Mutating an antibody Fv against a Wolbachia tetratricopeptide repeat protein

The target is a tetratricopeptide repeat protein from an unclassified Wolbachia, possibly one domain of it: MFSRSLTGSKKHYDSDHFEIVKPLANLGTVYGTLGDPQKAKELFERALPIFEKHYGSGHVQVAKLLANLGIAYGALGDHKKQEELLEQALPIFEKHYGPDHPEVAKLLAELDDI

The starting heavy and light chains, each numbered sequentially, are: VH: QVQLQESGPGLVKPSETLSLTCTVSGGSISSRGYHWGWIRQPPGKGLEWIGSISASGFTSYNPSLKSRVTISVDTSKNQFSLKMNSMTAADTAVYYCARYRLFYDKRSSSQFYTYLDYWGQGTLVTVSS VL: QSALTQPPSVSGAPGQRVAISCTGSSAYVEAINAFHWYQQLPRTAPKLLIYGNSNRPSGVPDRFSGSQSGTSASLVITGLQPEDEADYFCQSWAYDINVYVFGTGTKVTVL

Computed backbone of the complex, before any changes:
């Protein structure tokens, strides 16, 4: 990631910073698929605050990142953190998709496995 | 074993509001993976889905009824409820509460379905002057 | 206007085989997710009979079987018995419009 130039143009860098960080979230998903949850966790944790600022904390894209991060924590043996993050994502998924949607059912199935 | 029991008036006047409650026993209404809802059956006719509510309080409604239906949950009483405004003779039916089970097979993302595994006994609601 | 159509009635003698179709309209292709079946004995609530096209819950006799082909499903009762006289409803979930849909219902008569 390229460092910001400081100053009163911070608002410009927030948008540009998001475009740099967005591929990191995608790469985190790839590392999770390859069986490297530690790297996935690190990438999702770097992306999360920037996603929250860009979308807002109640947005479905932030909730997807929370769910992915939770799955990475679970793969690392931290099931309490996994449950915490998936439970945080659940009401956002229900609001966005509707409670009977397959994405909500998928999230619920992940929670039941804990 | 989970059991569901409907309660409420059996007679409602035209234009008034129906209010029914379903009491859940043998299990928690807050259990994840289950939704709770209402179905009705006019005498001698088929089944019509009314709506459902998730453990988190989010609702889904039949689009044909949505403008006059409200489903809510009271976790402290282990109950959920139906309100239906502007009742007419066409709303005369047996009203059932039911539990909806959501299934998702993580091994195959195309294996998703939801079905009604437990039903209440039903309560007849007649709309008459 | 039901998304799932069933024959209004079927009949058979004891010991015979009956089949009940459940057909999704081509205009309602979203109703083909999976099919579930409910048995409603006279003056009783519906009871789950088959879920996920072909699975029997505990306590449902193996003379009841279900299958799916495309936008259609079938419930078959072999060895028909007098206690099987009931109404049978199929059900699916219409993914695209997020709605639970029931079939029109079939009355099974045991002769």
């Amino acid at each position: 990631m390229f460092s910001r130039s400081l100053t009163g143009s911070k608002k410009h860098y927030d948008s540009d910073h998001f475009e740099i960080v967005k591929p990191l979230a995608n790469l985190g998903t790839v590392y999770g698929t390859l069986g490297d949850p530690q790297k996935a966790k690190e990438l999702f944790e770097r992306a999360l605050p920037i996603f929250e600022k860009h979308y807002g904390s109640g947005h479905v894209q932030v909730a997807k990142l929370l769910a992915n991060l939770g799955i990475a924590y679970g793969a690392l043996g931290d099931h309490k953190k996994q449950e915490e993050l998936l439970e945080q994502a659940l009401p956002i998924f229900e609001k966005h998709y509707g409670p009977d949607h397959p994405e909500v059912a998928k999230l619920l199935a992940e929670l039941d496995d804990i | 074993q989970v059991q569901l029991q409907e309660s409420g008036p059996g007679l409602v006047k035209p234009s008034e509001t129906l209010s029914l409650t379903c009491t859940v026993s043998g299990g928690s209404i807050s259990s994840r993976g289950y939704h709770w809802g209402w179905i009705r059956q006019p005498p001698g006719k088929g089944l019509e889905w009314i709506g459902s509510i998730s453990a988190s309080g989010f609702t889904s409604y039949n689009p044909s009824l949505k403008s006059r239906v409200t489903i809510s949950v009271d976790t402290s009483k282990n109950q959920f409820s139906l309100k239906m405004n502007s009742m007419t003779a066409a709303d005369t039916a047996v009203y059932y509460c039911a539990r909806y089970r959501l299934f998702y097979d993580k091994r195959s993302s195309s294996q998703f379905y939801t079905y009604l595994d437990y039903w209440g006994q039903g309560t007849l609601v007649t709309v008459s002057s | 206007q039901s998304a799932l159509t069933q024959p209004p009635s079927v009949s058979g003698a004891p010991g015979q085989r009956v089949a009940i179709s459940c057909t999704g309209s081509s205009a309602y292709v979203e109703a083909i997710n999976a099919f579930h079946w409910y048995q409603q004995l006279p003056r009783t609530a519906p009871k789950l009979l088959i879920y996920g096209n072909s699975n029997r819950p505990s306590g449902v006799p193996d003379r009841f079987s279900g299958s799916q082909s495309g936008t259609s499903a079938s419930l078959v009762i072999t060895g028909l018995q007098p206690e099987d006289e009931a109404d049978y409803f199929c059900q699916s979930w219409a993914y695209d419009i997020n709605v639970y849909v029931f079939g029109t219902g079939t009355k099974v008569t045991v002769l």

Nothing here is measured in a lab: a model predicts every structure and judges each effect from the computed interface.

Step 1. What happens with heavy F112Y in CDR-H3 and light W93F in CDR-L3? Prediction: the modelled interface improves, and this becomes the working design. Heavy Tyr112 keeps the ring's packing against target His101, Pro102 and Ala105 and adds a hydrogen bond to the backbone of target Asp100. Light Phe93 rests on that aspartate as tryptophan did, while heavy Ser60 loses its bond to it. The new hydroxyl plausibly helps, but neither mutation is tested alone.

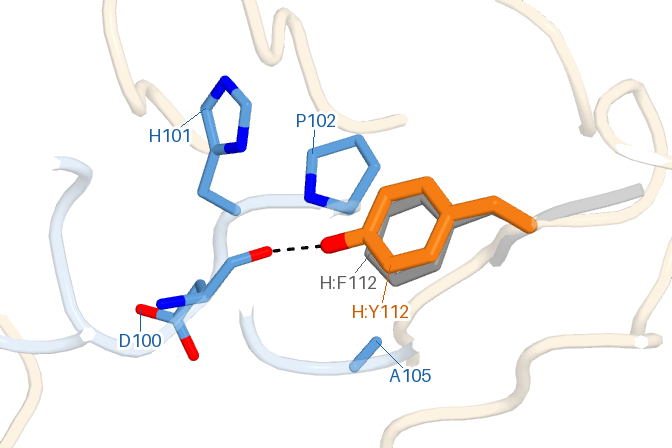
Heavy F112Y is shown with the old side chain in gray, the new one in orange, and target Asp100, His101, Pro102 and Ala105 in blue. These views use one predicted model apiece and draw its polar contacts as dashes; the text goes by what most predictions agree on, which may be fewer bonds.

Step 2. What does heavy R32Y in CDR-H1 do? Prediction: affinity falls, so Arg32 stays. Both side chains lie against target Leu108 and Leu111, but arginine's salt bridge to target Glu87 becomes a hydrogen bond. In this setting, the neutral partner seemingly fails to make up for the lost charge pair.

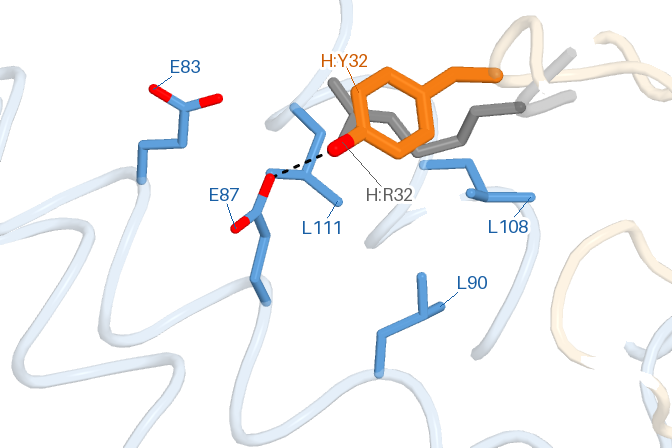
Heavy R32Y appears with target Glu87, Leu108 and Leu111.

Step 3. How do heavy S56T in CDR-H2 and light F93I fare? Prediction: the pair scores below the working design and is dropped. Threonine preserves serine's hydrogen bond to target Glu94, and isoleucine still meets target Asp100. However, heavy Ser52 and Leu102 lose their contacts with that aspartate, and heavy Tyr112 leaves target His101. Either mutation may unsettle the fit around this target loop.

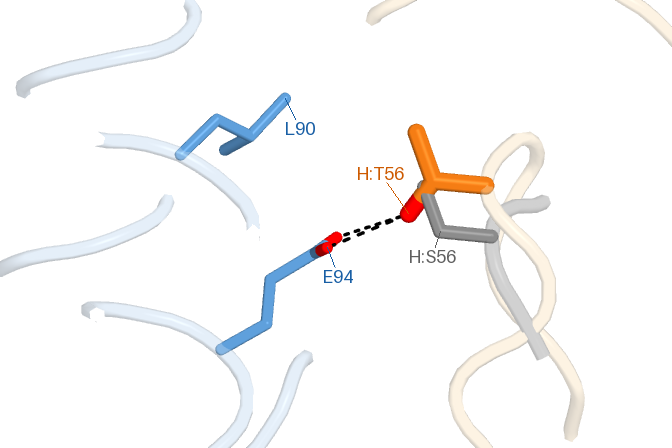
Heavy S56T is drawn beside target Leu90 and Glu94.

Step 4. What follows from heavy S56R? Prediction: it is expected to enhance affinity and joins the working design. Serine offers only a hydrogen bond to target Glu94, whereas arginine forms a salt bridge and packs against both that glutamate and target Leu90. A long, positive side chain appears to suit a helix surface where an acid sits beside a hydrophobic residue.

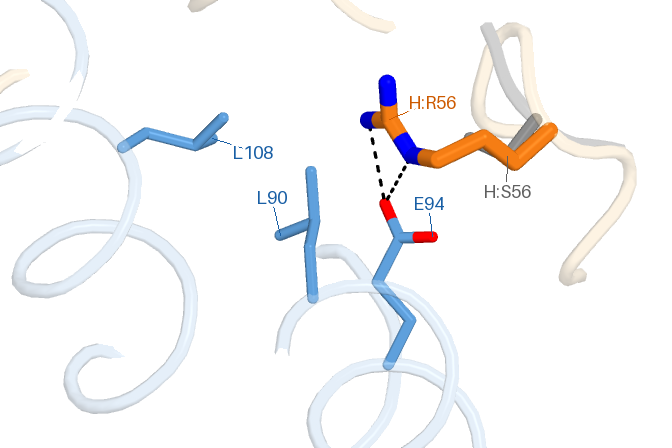
Heavy S56R appears with target Leu90, Glu94 and Leu108.

Step 5. What about heavy R32Y together with heavy H35S, both in CDR-H1? Prediction: this is expected to be a stronger binder, and both mutations carry forward. Heavy Tyr32 gives up salt bridges to target Glu83 and Glu87, instead hydrogen bonding to and packing on Glu87 while keeping contact with target Leu111 and adding Leu108. Heavy Ser35 retains histidine's bond to target Asp100 but not its contact with Pro99, and heavy Leu102 leaves target Ala105. Since R32Y alone scores lower in step 2, its value may depend on heavy Ser35 or Arg56, or H35S may supply the gain.

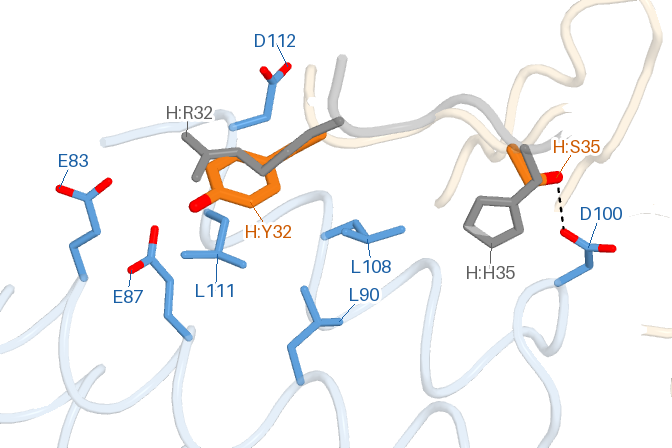
Heavy R32Y and H35S are shown with target Glu83, Glu87, Asp100, Leu108 and Leu111.

Step 6. How does the design respond to heavy S54L in CDR-H2 and heavy Y112L? Prediction: the modelled interface deteriorates sharply, and neither is kept. The model cannot place the binder reliably, so new contacts are unknown. Leucine can supply neither heavy Ser54's hydrogen bond to target Glu94 nor heavy Tyr112's to the target Asp100 backbone, and it lacks tyrosine's flat ring. Any of these losses could matter.

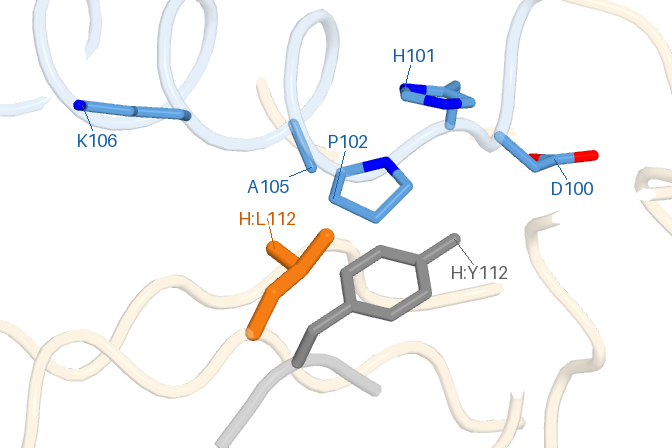
Heavy Y112L is drawn with target Asp100, His101, Pro102 and Ala105.

Step 7. What comes of heavy F58I and T59S in CDR-H2? Prediction: affinity is about unchanged, and the working design stands. Phenylalanine covers target Pro91, Glu94, Lys95 and Pro99, while isoleucine reaches only Glu94. Heavy position 59 grazes target Pro99 either way. New contacts from heavy Tyr32 to target Asp112 and heavy Ser60 to target Pro99 may compensate, or the ring's broad coverage may be dispensable.

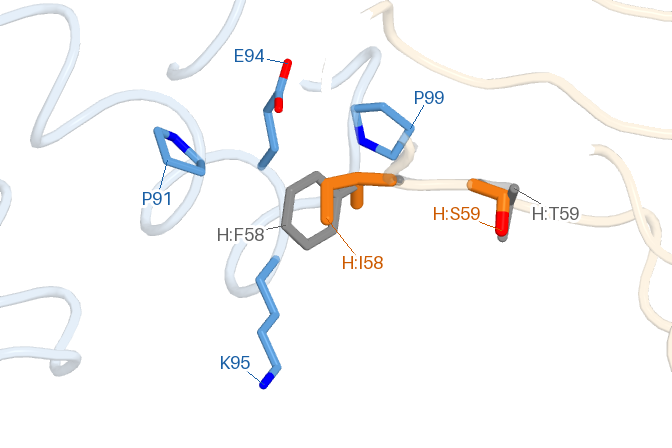
Heavy F58I and T59S appear with target Pro91, Glu94, Lys95 and Pro99.

Step 8. What is the effect of heavy Y104F in CDR-H3 with light F93I? Prediction: they are expected to reduce affinity and are set aside. Phenylalanine retains tyrosine's packing on target Ala105 and Lys106, but light Ile93 hardly reaches target Asp100, and heavy Lys106 stops packing on target Glu110. F93I also features in step 3, which casts suspicion on losing that ring without proving it responsible.

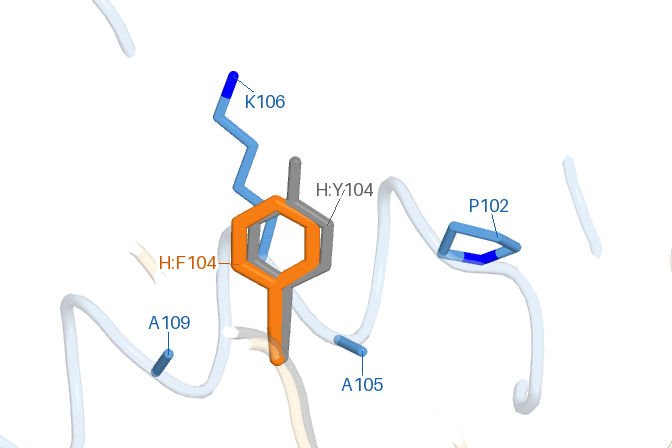
Heavy Y104F is shown beside target Ala105 and Lys106.

Step 9. What does light Y95S in CDR-L3 change? Prediction: it scores level with the working design, which keeps tyrosine. Serine still touches target Pro102, and heavy Ser60 picks up target Pro99. A large aromatic side chain seems unnecessary for this proline contact.

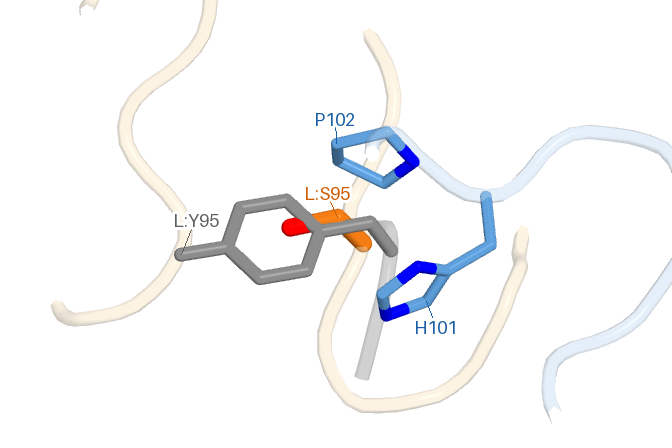
Light Y95S appears with target His101 and Pro102.

Step 10. How do heavy Y32F and Y104S compare? Prediction: the result is expected to be a weaker binder, so both tyrosines remain. Heavy Phe32 still packs against target Leu108 and Leu111 but, lacking a hydroxyl, loses both the bond and the packing with target Glu87. Heavy Ser104 gives up target Ala105 and Lys106 and finds no lasting contact, probably because it is too short. The two costs cannot be separated.

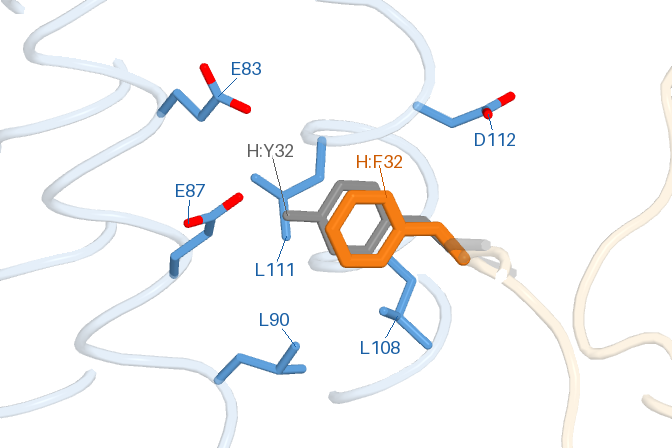
Heavy Y32F is drawn with target Glu87, Leu108 and Leu111.

Step 11. What happens with heavy L102V in CDR-H3 and light N98R in CDR-L3? Prediction: affinity falls, and the pair is discarded. Valine keeps leucine's contact with target Asp100 and adds Ala105. Arginine keeps asparagine's bond to the target Tyr97 backbone, adds one to the target His96 backbone and packs on target Gly98. Although heavy Tyr32 stops packing on target Glu87, these mostly richer contacts do not explain the decline.

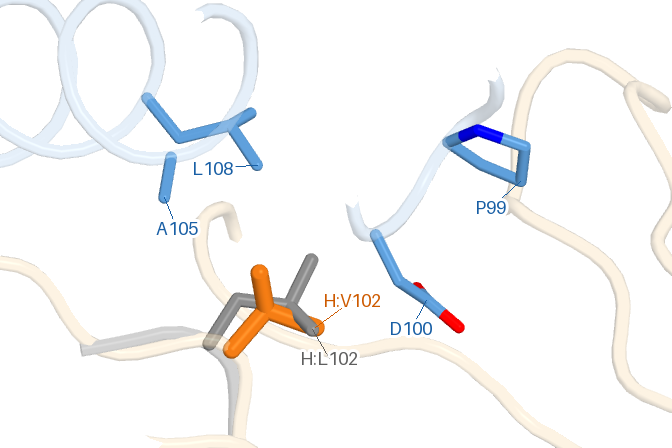
Heavy L102V appears with target Asp100 and Ala105.

Step 12. What results from heavy Y32G and light F93R? Prediction: the variant scores far below the working design and goes no further. Glycine has no side chain to replace tyrosine's hold on target Glu87, Leu108 and Leu111. Light Arg93 packs on target Asp100 like phenylalanine, but forms no salt bridge, and heavy Leu102 loses that aspartate. The vacated helix surface is a likely cost, though the arginine may contribute.

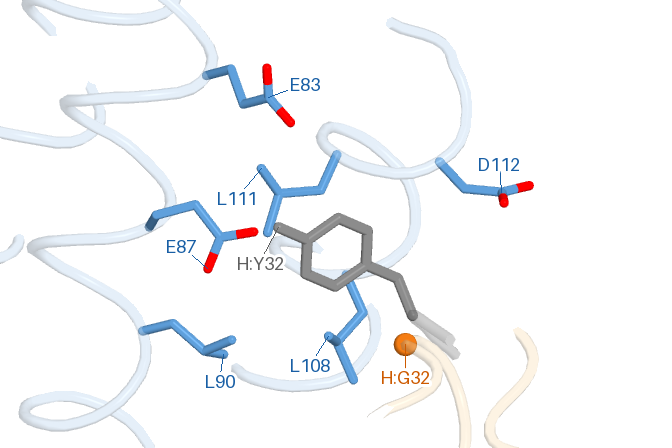
Heavy Y32G is shown with target Glu87, Leu108 and Leu111.

Step 13. What does heavy L102Y do? Prediction: affinity drops steeply, so leucine stays. Tyrosine leaves target Asp100 for Ala105 and Leu108. Heavy Tyr32 gains target Leu90, but heavy Lys106 loses its packing on target Glu110 and heavy Tyr112 its packing on target His101. The ring may be too bulky here, displacing its CDR-H3 neighbors.

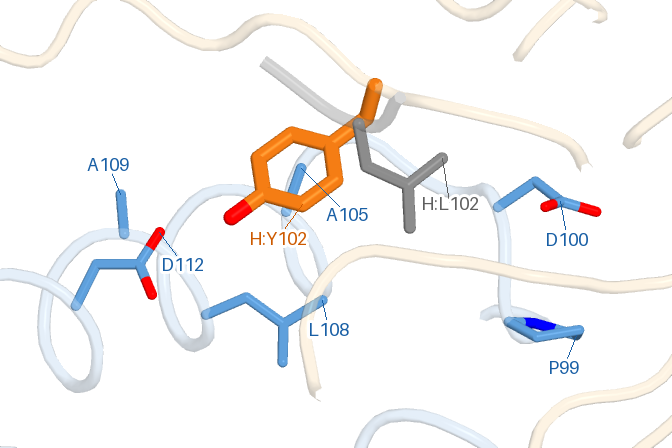
Heavy L102Y is drawn with target Asp100, Ala105 and Leu108.

Step 14. What follows from heavy Y32R and R56S, which restore the starting residues? Prediction: the modelled interface deteriorates, and the working design is retained. Heavy Arg32 swaps tyrosine's hydrogen bond for salt bridges to target Glu83 and Glu87, still touching Leu108 and Leu111. Heavy Ser56 loses target Leu90 and the salt bridge to target Glu94, which it now only brushes. Step 4 suggests that removing heavy Arg56 explains at least part of the decline.

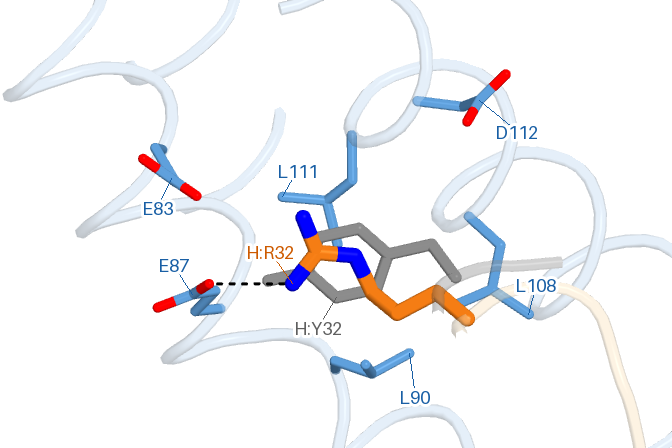
Heavy Y32R appears with target Glu83, Glu87, Leu108 and Leu111.

Step 15. How do heavy Y104H and light F93R fare? Prediction: this is expected to be a much weaker binder and is not kept. Histidine leaves target Ala105 and Lys106 and merely skims Ala109, while arginine only grazes target Asp100 and His101. Heavy Tyr112 loses its backbone bond and its contact with target His101, and light Asn98 loses its bond to the target Tyr97 backbone. As in step 12, arginine may fit poorly beside this loop, but it is never tested alone.

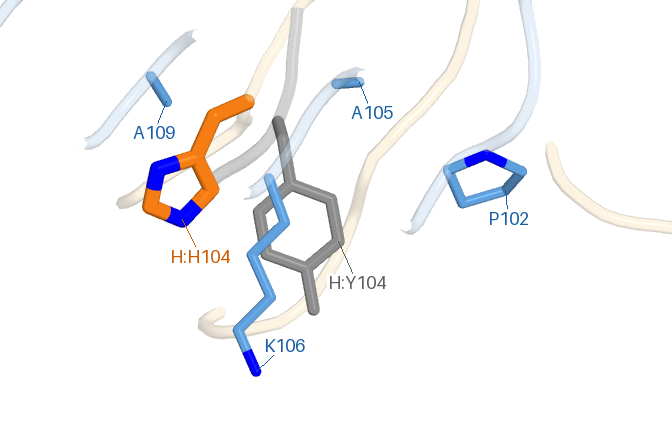
Heavy Y104H is shown with target Ala105, Lys106 and Ala109.

Step 16. What comes of heavy S54W and Y104E? Prediction: affinity falls a long way, and neither mutation is adopted. Tryptophan trades serine's bond to target Glu94 for a bond to Asp100 and packing on Leu108, while heavy Ser35 and Ser52 lose their bonds to that aspartate. Heavy Glu104 abandons target Ala105 and Lys106, with no stable replacement. CDR-H1 gains contacts with target Asp112, evidently not enough to compensate. Crowding by tryptophan and loss of the tyrosine ring are both plausible causes.

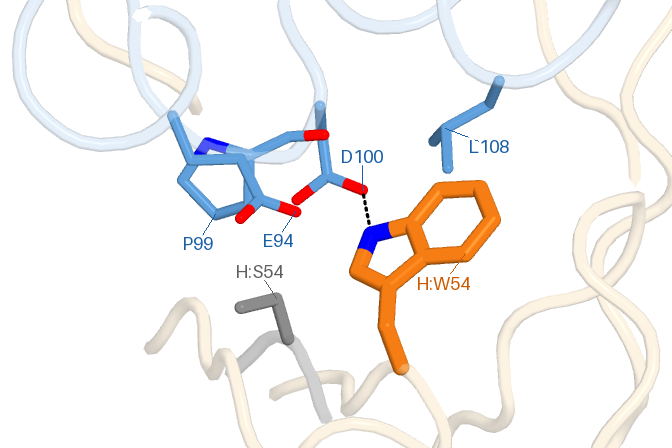
Heavy S54W appears with target Glu94, Asp100 and Leu108.

The best design overall comes from step 5 and carries heavy R32Y, H35S, S56R and F112Y with light W93F. It is expected to be a much stronger binder than the start, and its interface is modelled with confidence: VH: QVQLQESGPGLVKPSETLSLTCTVSGGSISSYGYSWGWIRQPPGKGLEWIGSISARGFTSYNPSLKSRVTISVDTSKNQFSLKMNSMTAADTAVYYCARYRLFYDKRSSSQYYTYLDYWGQGTLVTVSS VL: QSALTQPPSVSGAPGQRVAISCTGSSAYVEAINAFHWYQQLPRTAPKLLIYGNSNRPSGVPDRFSGSQSGTSASLVITGLQPEDEADYFCQSFAYDINVYVFGTGTKVTVL

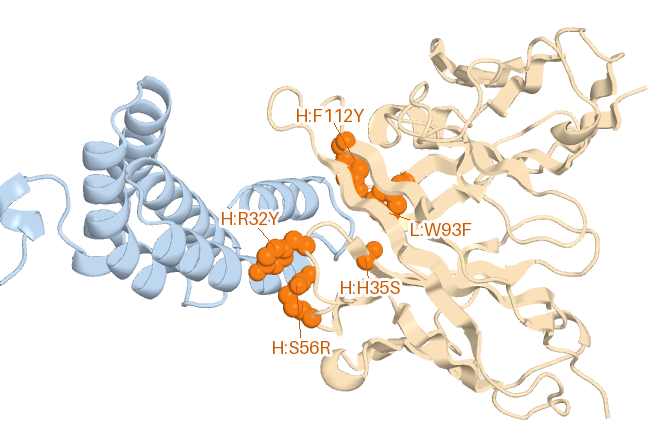
The whole final complex shows the target in pale blue, the binder in pale orange and the side chains that differ from the start as orange spheres.

The predictions favor a binder that surrounds target Asp100 with hydroxyl groups, from heavy Ser35, Ser52 and Tyr112 and light Tyr100, and packs it with heavy Leu102 and light Phe93. On the target's helices, they favor heavy Arg56 against Leu90 and Glu94, the clearest single gain, with a small hydrogen bonding residue at heavy 54. Heavy Tyr32 spans target Glu87, Leu108 and Leu111, though it is favored only in combination. Heavy Tyr104 covers target Ala105 and Lys106, and heavy Lys106, never varied, pairs with target Glu110 and Asp113.

The rings at heavy 58 and light 95 appear replaceable. The predictions argue most directly against tyrosine at heavy 102. On the less certain evidence of paired mutations, they also disfavor large residues at heavy 54, removing the ring at heavy 32 or 112, and replacing heavy Tyr104 or light Phe93.